Substitutions in a minibinder directed at a ferroxidase

The target was a ferroxidase from Bilateria, or possibly one domain of it.

Target sequence: MGGVFTGTAHCCVRCVRYHDPVVVDVTPREPLSPATYEAVCEETLESLCSALEELLETAASQPGVDVELSNGVLTVKLGEAGTYVINKQSPNQQIWLSSPVSGPKRYDFVDDGWVYRRDGLQLHELLSRELSQLLGTSVDLSSCSHTGS

Starting binder sequence: PPFPYDEAEIRRELRELLEGMPFQAILIEMFIAALREDGYRGPKSLEEVRQIARRYAAELRSQ

Computed backbone of the complex, before any changes:
Amino acid sequence: MGGVFTGTAHCCVRCVRYHDPVVVDVTPREPLSPATYEAVCEETLESLCSALEELLETAASQPGVDVELSNGVLTVKLGEAGTYVINKQSPNQQIWLSSPVSGPKRYDFVDDGWVYRRDGLQLHELLSRELSQLLGTSVDLSSCSHTGS
Amino acid sequence: PPFPYDEAEIRRELRELLEGMPFQAILIEMFIAALREDGYRGPKSLEEVRQIARRYAAELRSQ
């Protein structure tokens, strides 16, 4: 783990301009081995897919409702509520999310969970909240892999 | 720190690179959002952005 990016020449340009991204990571990120990243990412997406398939099993007969995981891209169609896209991003060792509620987010793997550094929320926490609101029922993703708990 | 590239041009190139892909518009906007978030730590030139866009598309198609 290197702290070099927290105190380097980038400090000269760290003065936040209006709408400029904040570039200081509050939690230093250690690279995973490629094999480890592949495993935790696959396990995350597969367990999410399974949980959401079970959750939506009754609703799957409704138009526009579908859950599919294909080649590292998990899609969750919720009819008029929109579509979540959650996909593997190997070069960055991330999971990327497009939420119809809160927009795009990029998650880093930290402490057995996937965290978006900009808001500090975990992937499964955000999904549980948003899906509970969209579906009008409590959504529990605690059985999924790598939830950070 | 402004990006050294026109987002509309990058969207146009991604539309071509991701032609026929399901959820093309979503995948494009995820890429644009990543560029905005990276800011001055991200690519420094339009050529670099285009290389990254091609790798992004190639990974999506190979999976």

All structures and binding outcomes described here were predicted by computation, and none was measured in an assay.

Trial 1. The binder's Phe23 was changed to Ser and Ala34 to Gln. Phe23, in a loop, had rested on the target's Thr75, Lys77, Thr83 and Val85, while Ala34, in helix 2, had met its Trp96 and Arg106. The predicted grip was far looser than the starting design's, and no reliable placement emerged. Losing the aromatic ring or crowding the alanine's space could each have been responsible.

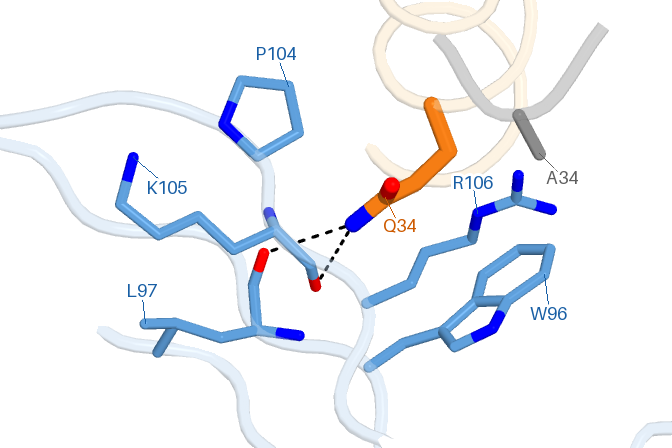
Ala34 to Gln near target Trp96, Pro104 and Arg106, with the old side chain gray, the new one orange and target residues blue. The close-ups each come from a single predicted structure, whose polar contacts are dashed; a bond that most other predictions lack is treated as absent in the text.

Trial 2. Tyr40 was changed to Phe and Gln63 to Glu, both in binder loops. Tyr40 had touched the target's Val23, and Gln63 its Asn71 and Lys88, with a backbone hydrogen bond to Asn71. Predicted engagement faded. The variant's position was uncertain, so the removed hydroxyl and the added charge could not be judged separately.

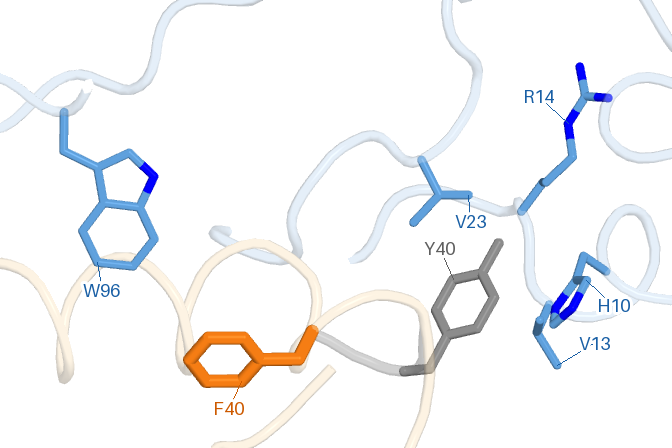
Tyr40 to Phe, laid onto the earlier pose, near target His10, Val23 and Trp96.

Trial 3. Pro43, a binder loop residue without lasting target contact, was changed to Ala. I would call this a predicted loss for binding. Ala43 also stayed clear of the target, but the binder shifted, and its Glu37 no longer lay against target Tyr116. Greater loop flexibility may have contributed, although the contacts left the cause unclear.

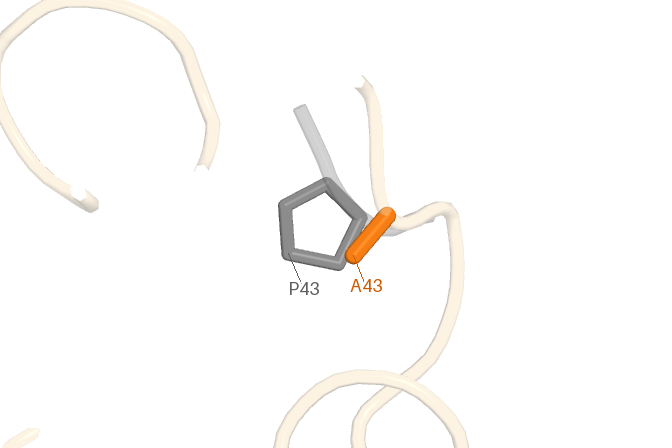
Pro43 to Ala, with no target residue close enough to draw.

Trial 4. The binder's Phe23 was changed to Tyr, Ala34 to Gln and Tyr56 to Arg. The first two had made the contacts given in trial 1, and Tyr56, in helix 3, had lain against the target's Gln89 and Trp96. The modelled grip was much looser, with no dependable binding arrangement. All three substitutions added polarity at packing positions, which may have been unfavorable.

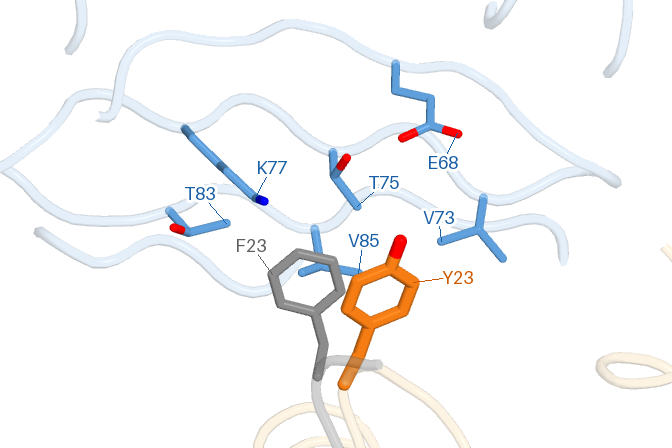
Phe23 to Tyr, laid onto the earlier pose, near target Thr75, Lys77, Thr83 and Val85.

Trial 5. In binder helix 2, Ile28 was changed to Val and Phe31 to Ile. Ile28 had made no persistent target contact, and Phe31 had only grazed target Trp96. Predicted engagement intensified, and the variant became the best design so far. Neither position gained contacts, but the binder moved. Its Met30 reached target Val85, and its Tyr56 formed hydrogen bonds to Asn92 and, through the backbone, Gln89, although its Glu37 lost packing against Tyr116. The smaller side chains may together have let the helices settle more favorably.

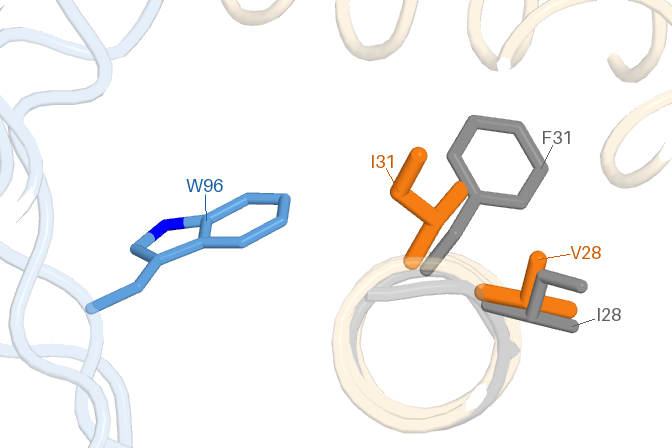
Phe31 to Ile and Ile28 to Val, with target Trp96.

Trial 6. The binder's Glu37 was changed to Leu and Arg41 to Phe. From helix 2, Glu37 had formed salt bridges with the target's Arg106 and Arg118 and a hydrogen bond to its Tyr116. Arg41, in a loop, had sat near the like-charged target Arg117. The pair was a heavy predicted loss for binding and could not be placed reliably. Leucine can supply neither charge pairing nor side-chain hydrogen bonds, which probably outweighed any relief of repulsion.

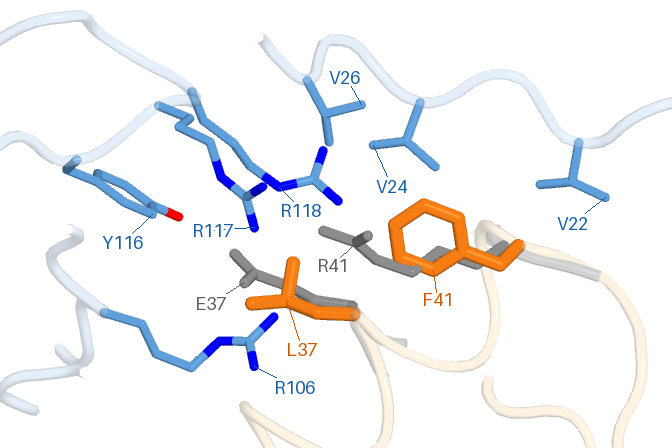
Glu37 to Leu and Arg41 to Phe, laid onto the earlier pose, near target Arg106, Tyr116, Arg117 and Arg118.

Trial 7. The binder's Arg41, near target Arg117, was changed to Lys, and Tyr56 to Glu. Tyr56 had lain against the target's Gln89, Asn92 and Trp96, hydrogen bonding to the first two. The predicted grip loosened greatly, and the complex was poorly defined. Lysine retained the positive charge, so loss of the tyrosine ring seemed the likelier cause.

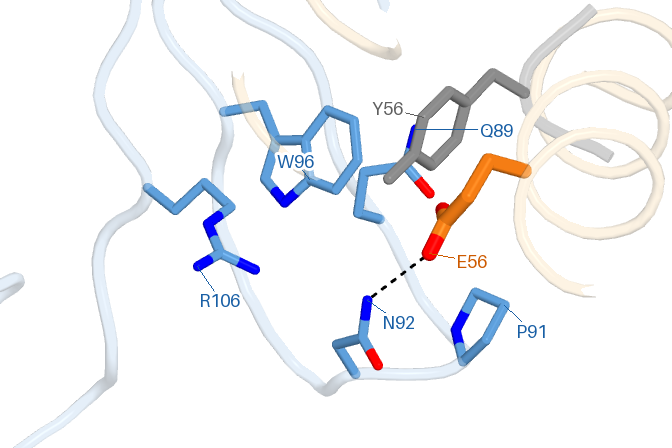
Tyr56 to Glu near target Gln89, Asn92 and Trp96.

Trial 8. The binder's Phe23 was changed to Ala, Ile26 to Thr and Gln63 to Tyr. Phe23 and the helix 2 residue Ile26 had shared the target's Val85, while Gln63 had only brushed its Asn71. Computed engagement faded sharply, leaving no trustworthy pose. The first two substitutions plausibly removed too much nonpolar cover from the target's strands.

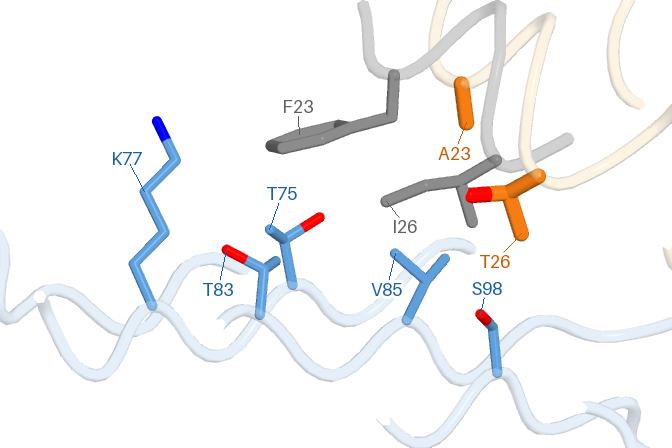
Phe23 to Ala and Ile26 to Thr near target Thr75, Lys77, Thr83 and Val85.

Trial 9. Glu19, in a binder loop with no regular target contact, was changed to Arg. I would call this neutral for predicted binding, and it was not retained. Arg19 likewise found no partner, which probably explained why reversing the charge mattered so little.

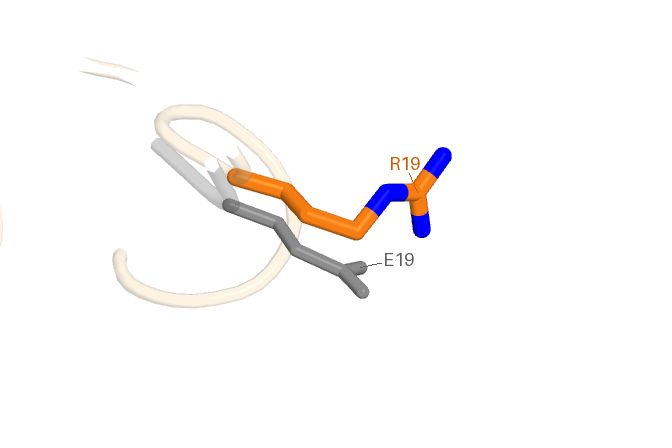
Glu19 to Arg, with no target residue close enough to draw.

Trial 10. The binder's Phe23 was changed to Leu, Gln24 to Met and Glu59 to Asp. Phe23 had covered the target strands around Thr75 and Val85, and Gln24 had lacked a steady partner. Glu59, in helix 3, had touched target Gln89, Ser90 and Pro91, hydrogen bonding to Ser90. The predicted grip was far looser. Leu23 only skimmed target Val73, Thr75 and Val85, and Met24 remained unengaged. Asp59 kept the Ser90 bonds but lost Gln89, and binder Tyr56 lost its backbone bond to that residue. Reduced reach at positions 23 and 59 may have weakened both sites.

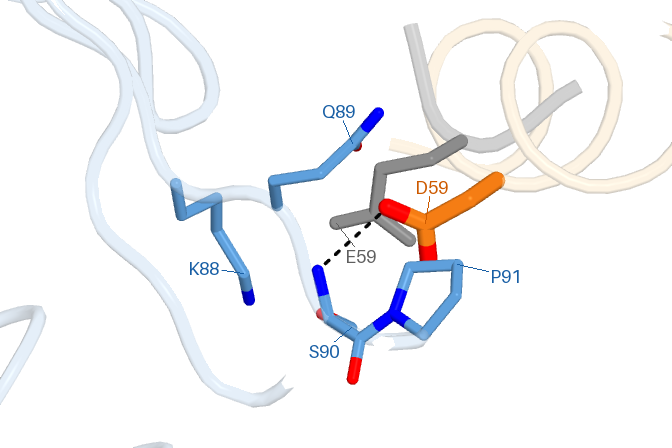
Glu59 to Asp near target Gln89, Ser90 and Pro91.

Trial 11. Leu27, in binder helix 2 and scarcely reaching target Val85, was changed to Phe. Predicted engagement intensified, making this the best design so far. Phe27 settled against the target's Val73 and Val85, while binder Met30 gave up its Val85 contact. The larger ring probably covered nonpolar surface that leucine had left exposed.

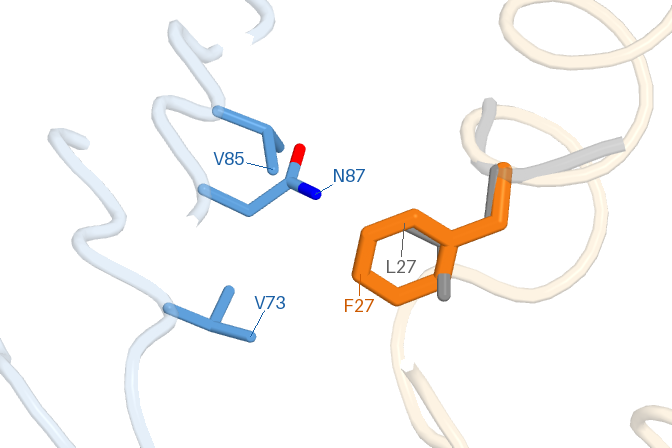
Leu27 to Phe near target Val73, Val85 and Asn87.

Trial 12. The binder's Glu37 and Gln63 were both changed to Met. Glu37 had paired with the target's Arg106 and Arg118 and hydrogen bonded to Tyr116, while Gln63 had touched its Lys88. This was a large predicted loss for binding, without a credible placement. As in trial 6, removing the carboxylate from a positively charged site was the likely cause, though it was not isolated.

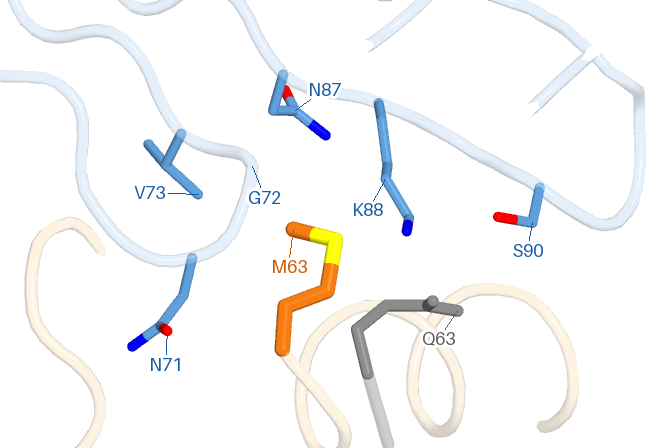
Gln63 to Met near target Asn71, Lys88 and Ser90.

Trial 13. Met30, which had extended from binder helix 2 onto the target's Trp96, Leu97 and Ser98, was changed to Tyr. The modelled grip became far looser, and the binder's position was unresolved. A broad, rigid ring probably could not fit where the slender, flexible methionine had lain.

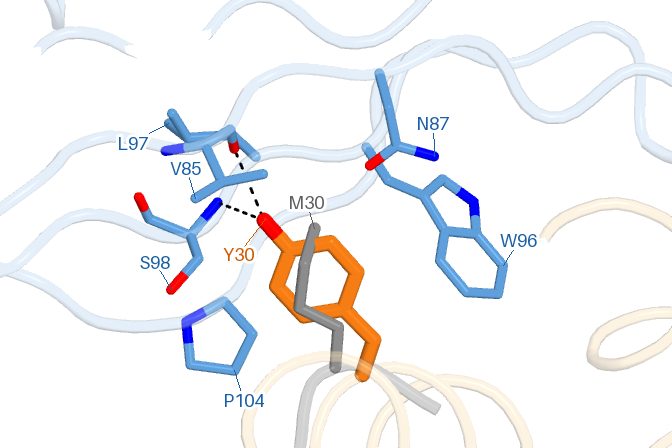
Met30 to Tyr near target Val85, Trp96, Leu97 and Ser98.

Trial 14. The binder's Tyr56 was changed to Leu. It had touched the target's Gln89, Asn92 and Trp96 and hydrogen bonded to Asn92. Predicted engagement faded. Leu56 retained only the Trp96 contact, suggesting that nonpolar bulk replaced part of tyrosine's role, but not its reach or hydrogen bonding.

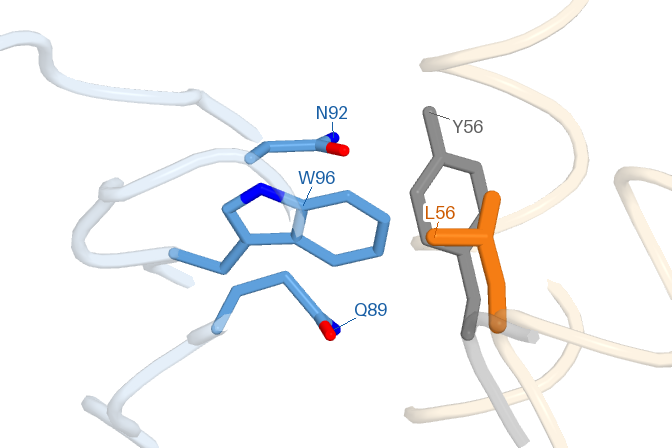
Tyr56 to Leu near target Gln89, Asn92 and Trp96.

Trial 15. The binder's Glu19 was changed to Ala, Phe23 to Asp and Ile31 to Tyr. Glu19 had been unengaged, Phe23 had covered its usual strand patch, and Ile31 had lightly touched target Trp96. I would call the set a severe predicted loss for binding, and no convincing complex emerged. A charge facing target Val85 and renewed bulk at position 31 were both plausible causes.

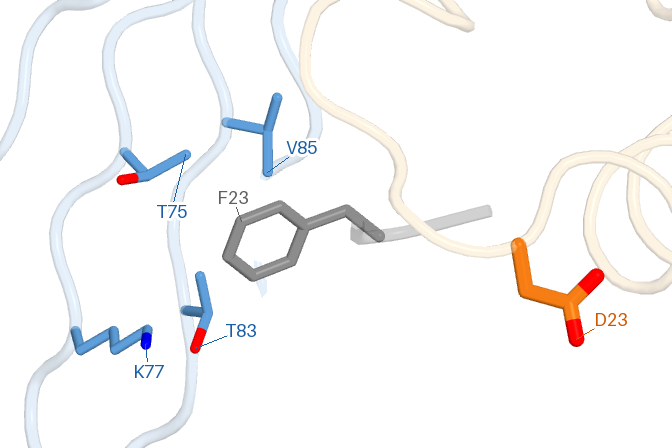
Phe23 to Asp, laid onto the earlier pose, near target Thr75, Lys77, Thr83 and Val85.

Trial 16. In the binder's loops, Glu19 was changed to Arg, Arg41 to Ser and Pro43 to Ala. Arg41 had lain near target Arg117, and the others had made no lasting contact. The predicted grip tightened, and the variant became the best design so far. None of the new residues steadily touched the target. Relief of repulsion from Arg117 was a reasonable explanation, since Arg19 alone had been neutral and Ala43 alone unfavorable. Those tests used earlier designs, however, and Ser41 was never examined alone.

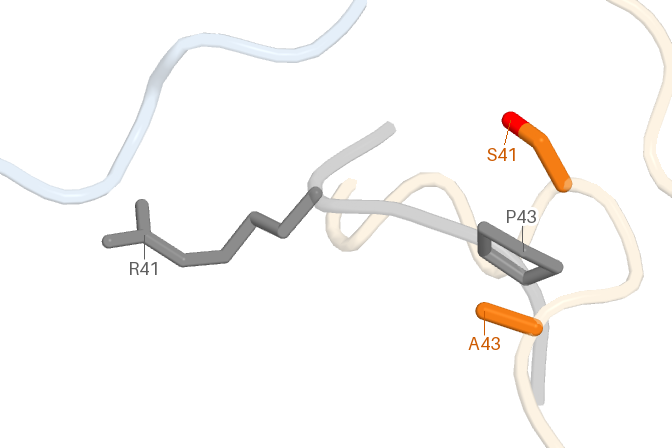
Arg41 to Ser and Pro43 to Ala, with the old binder laid onto the new pose and no target residue close enough to draw.

Trial 17. The binder's Ile31, which by then rested against target Trp96, was changed to Ala. Computed engagement faded greatly. Ala31 hardly reached the tryptophan, binder Glu37 lost its backbone bond to target Arg118, and binder Tyr56 lost its hold on target Gln89. Isoleucine therefore seemed to support the wider interface as well as its own contact.

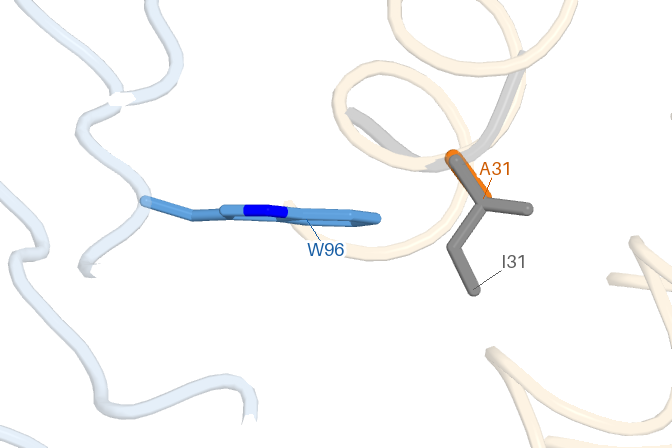
Ile31 to Ala beside target Trp96.

Trial 18. The binder's Asp38 was changed to Trp and Gln63 to Tyr. Asp38, in helix 2, had formed a salt bridge with target Arg106, and Gln63 had touched target Asn71, with a backbone hydrogen bond. The pair was a major predicted loss for binding. Trp38 merely grazed target Val22, Val23 and Val24, the binder shifted, and its Tyr56 left target Pro91. Tyr63 kept the Asn71 interactions and added packing and a hydrogen bond at target Lys88, so the lost salt bridge appeared the likelier cause.

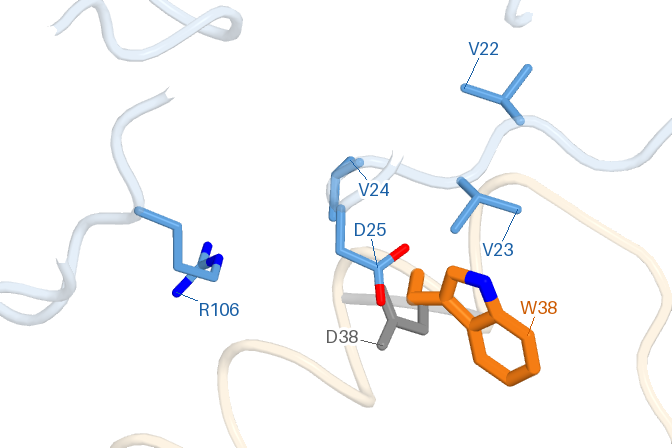
Asp38 to Trp near target Val22, Val23, Val24 and Arg106.

Trial 19. The binder's Glu37 was changed to Gln and Asp38 to Asn. Both had formed salt bridges with target Arg106, and Glu37 had also bonded to target Tyr116 and Arg118. The predicted grip was far looser, with no reliable pose. Because the amides preserved size and polarity, the result suggested that the pair's negative charge itself mattered.

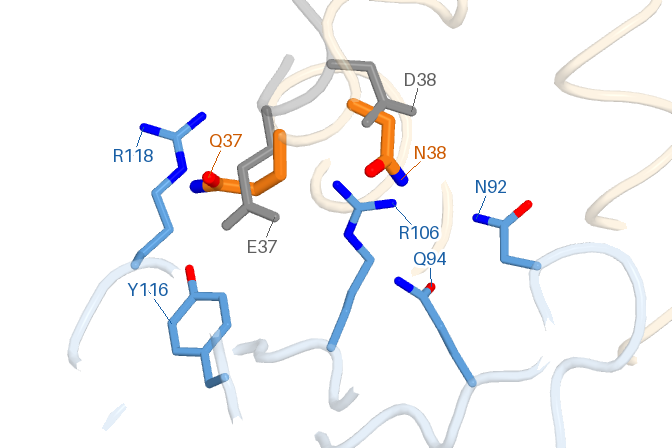
Glu37 to Gln and Asp38 to Asn, laid onto the earlier pose, near target Arg106, Tyr116 and Arg118.

The best design overall came from trial 16 and carried Glu19 to Arg, Leu27 to Phe, Ile28 to Val, Phe31 to Ile, Arg41 to Ser and Pro43 to Ala. It was predicted to bind far better than the starting design, through a confidently modelled interface.

Final binder sequence: PPFPYDEAEIRRELRELLRGMPFQAIFVEMIIAALREDGYSGAKSLEEVRQIARRYAAELRSQ

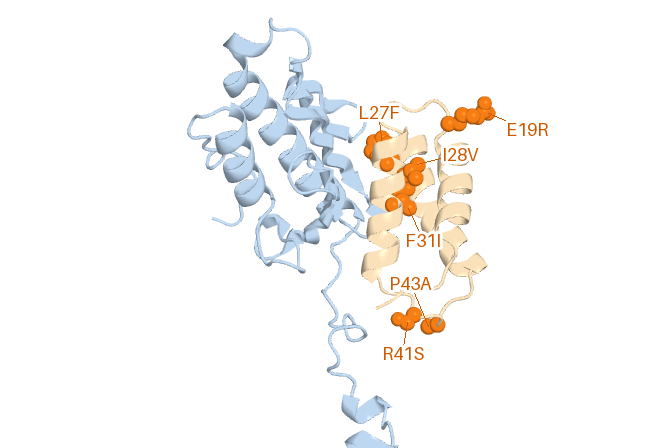
The final complex, with the target pale blue, the binder pale orange and side chains that differ from the start as orange spheres.

The predictions favored nonpolar cover for the target strands around Val73 and Val85, supplied by binder Phe23, Ile26 and Phe27. Around target Trp96, they favored a flexible Met30, a medium-sized Ile31 and probably a small Ala34. The target's Arg106, Tyr116 and Arg118 were best met by the acidic binder pair Glu37 and Asp38, with an uncharged residue possibly preferable at position 41. On helix 3, Tyr56 offered both a ring and hydrogen bonding to target Gln89, Asn92 and Trp96, while Glu59 bonded to target Ser90. The predictions argued against tyrosine at binder position 30, alanine at 31 and leucine at 56. They also disfavored replacing Phe23 or neutralizing the acidic pair, although that evidence came only from combined substitutions.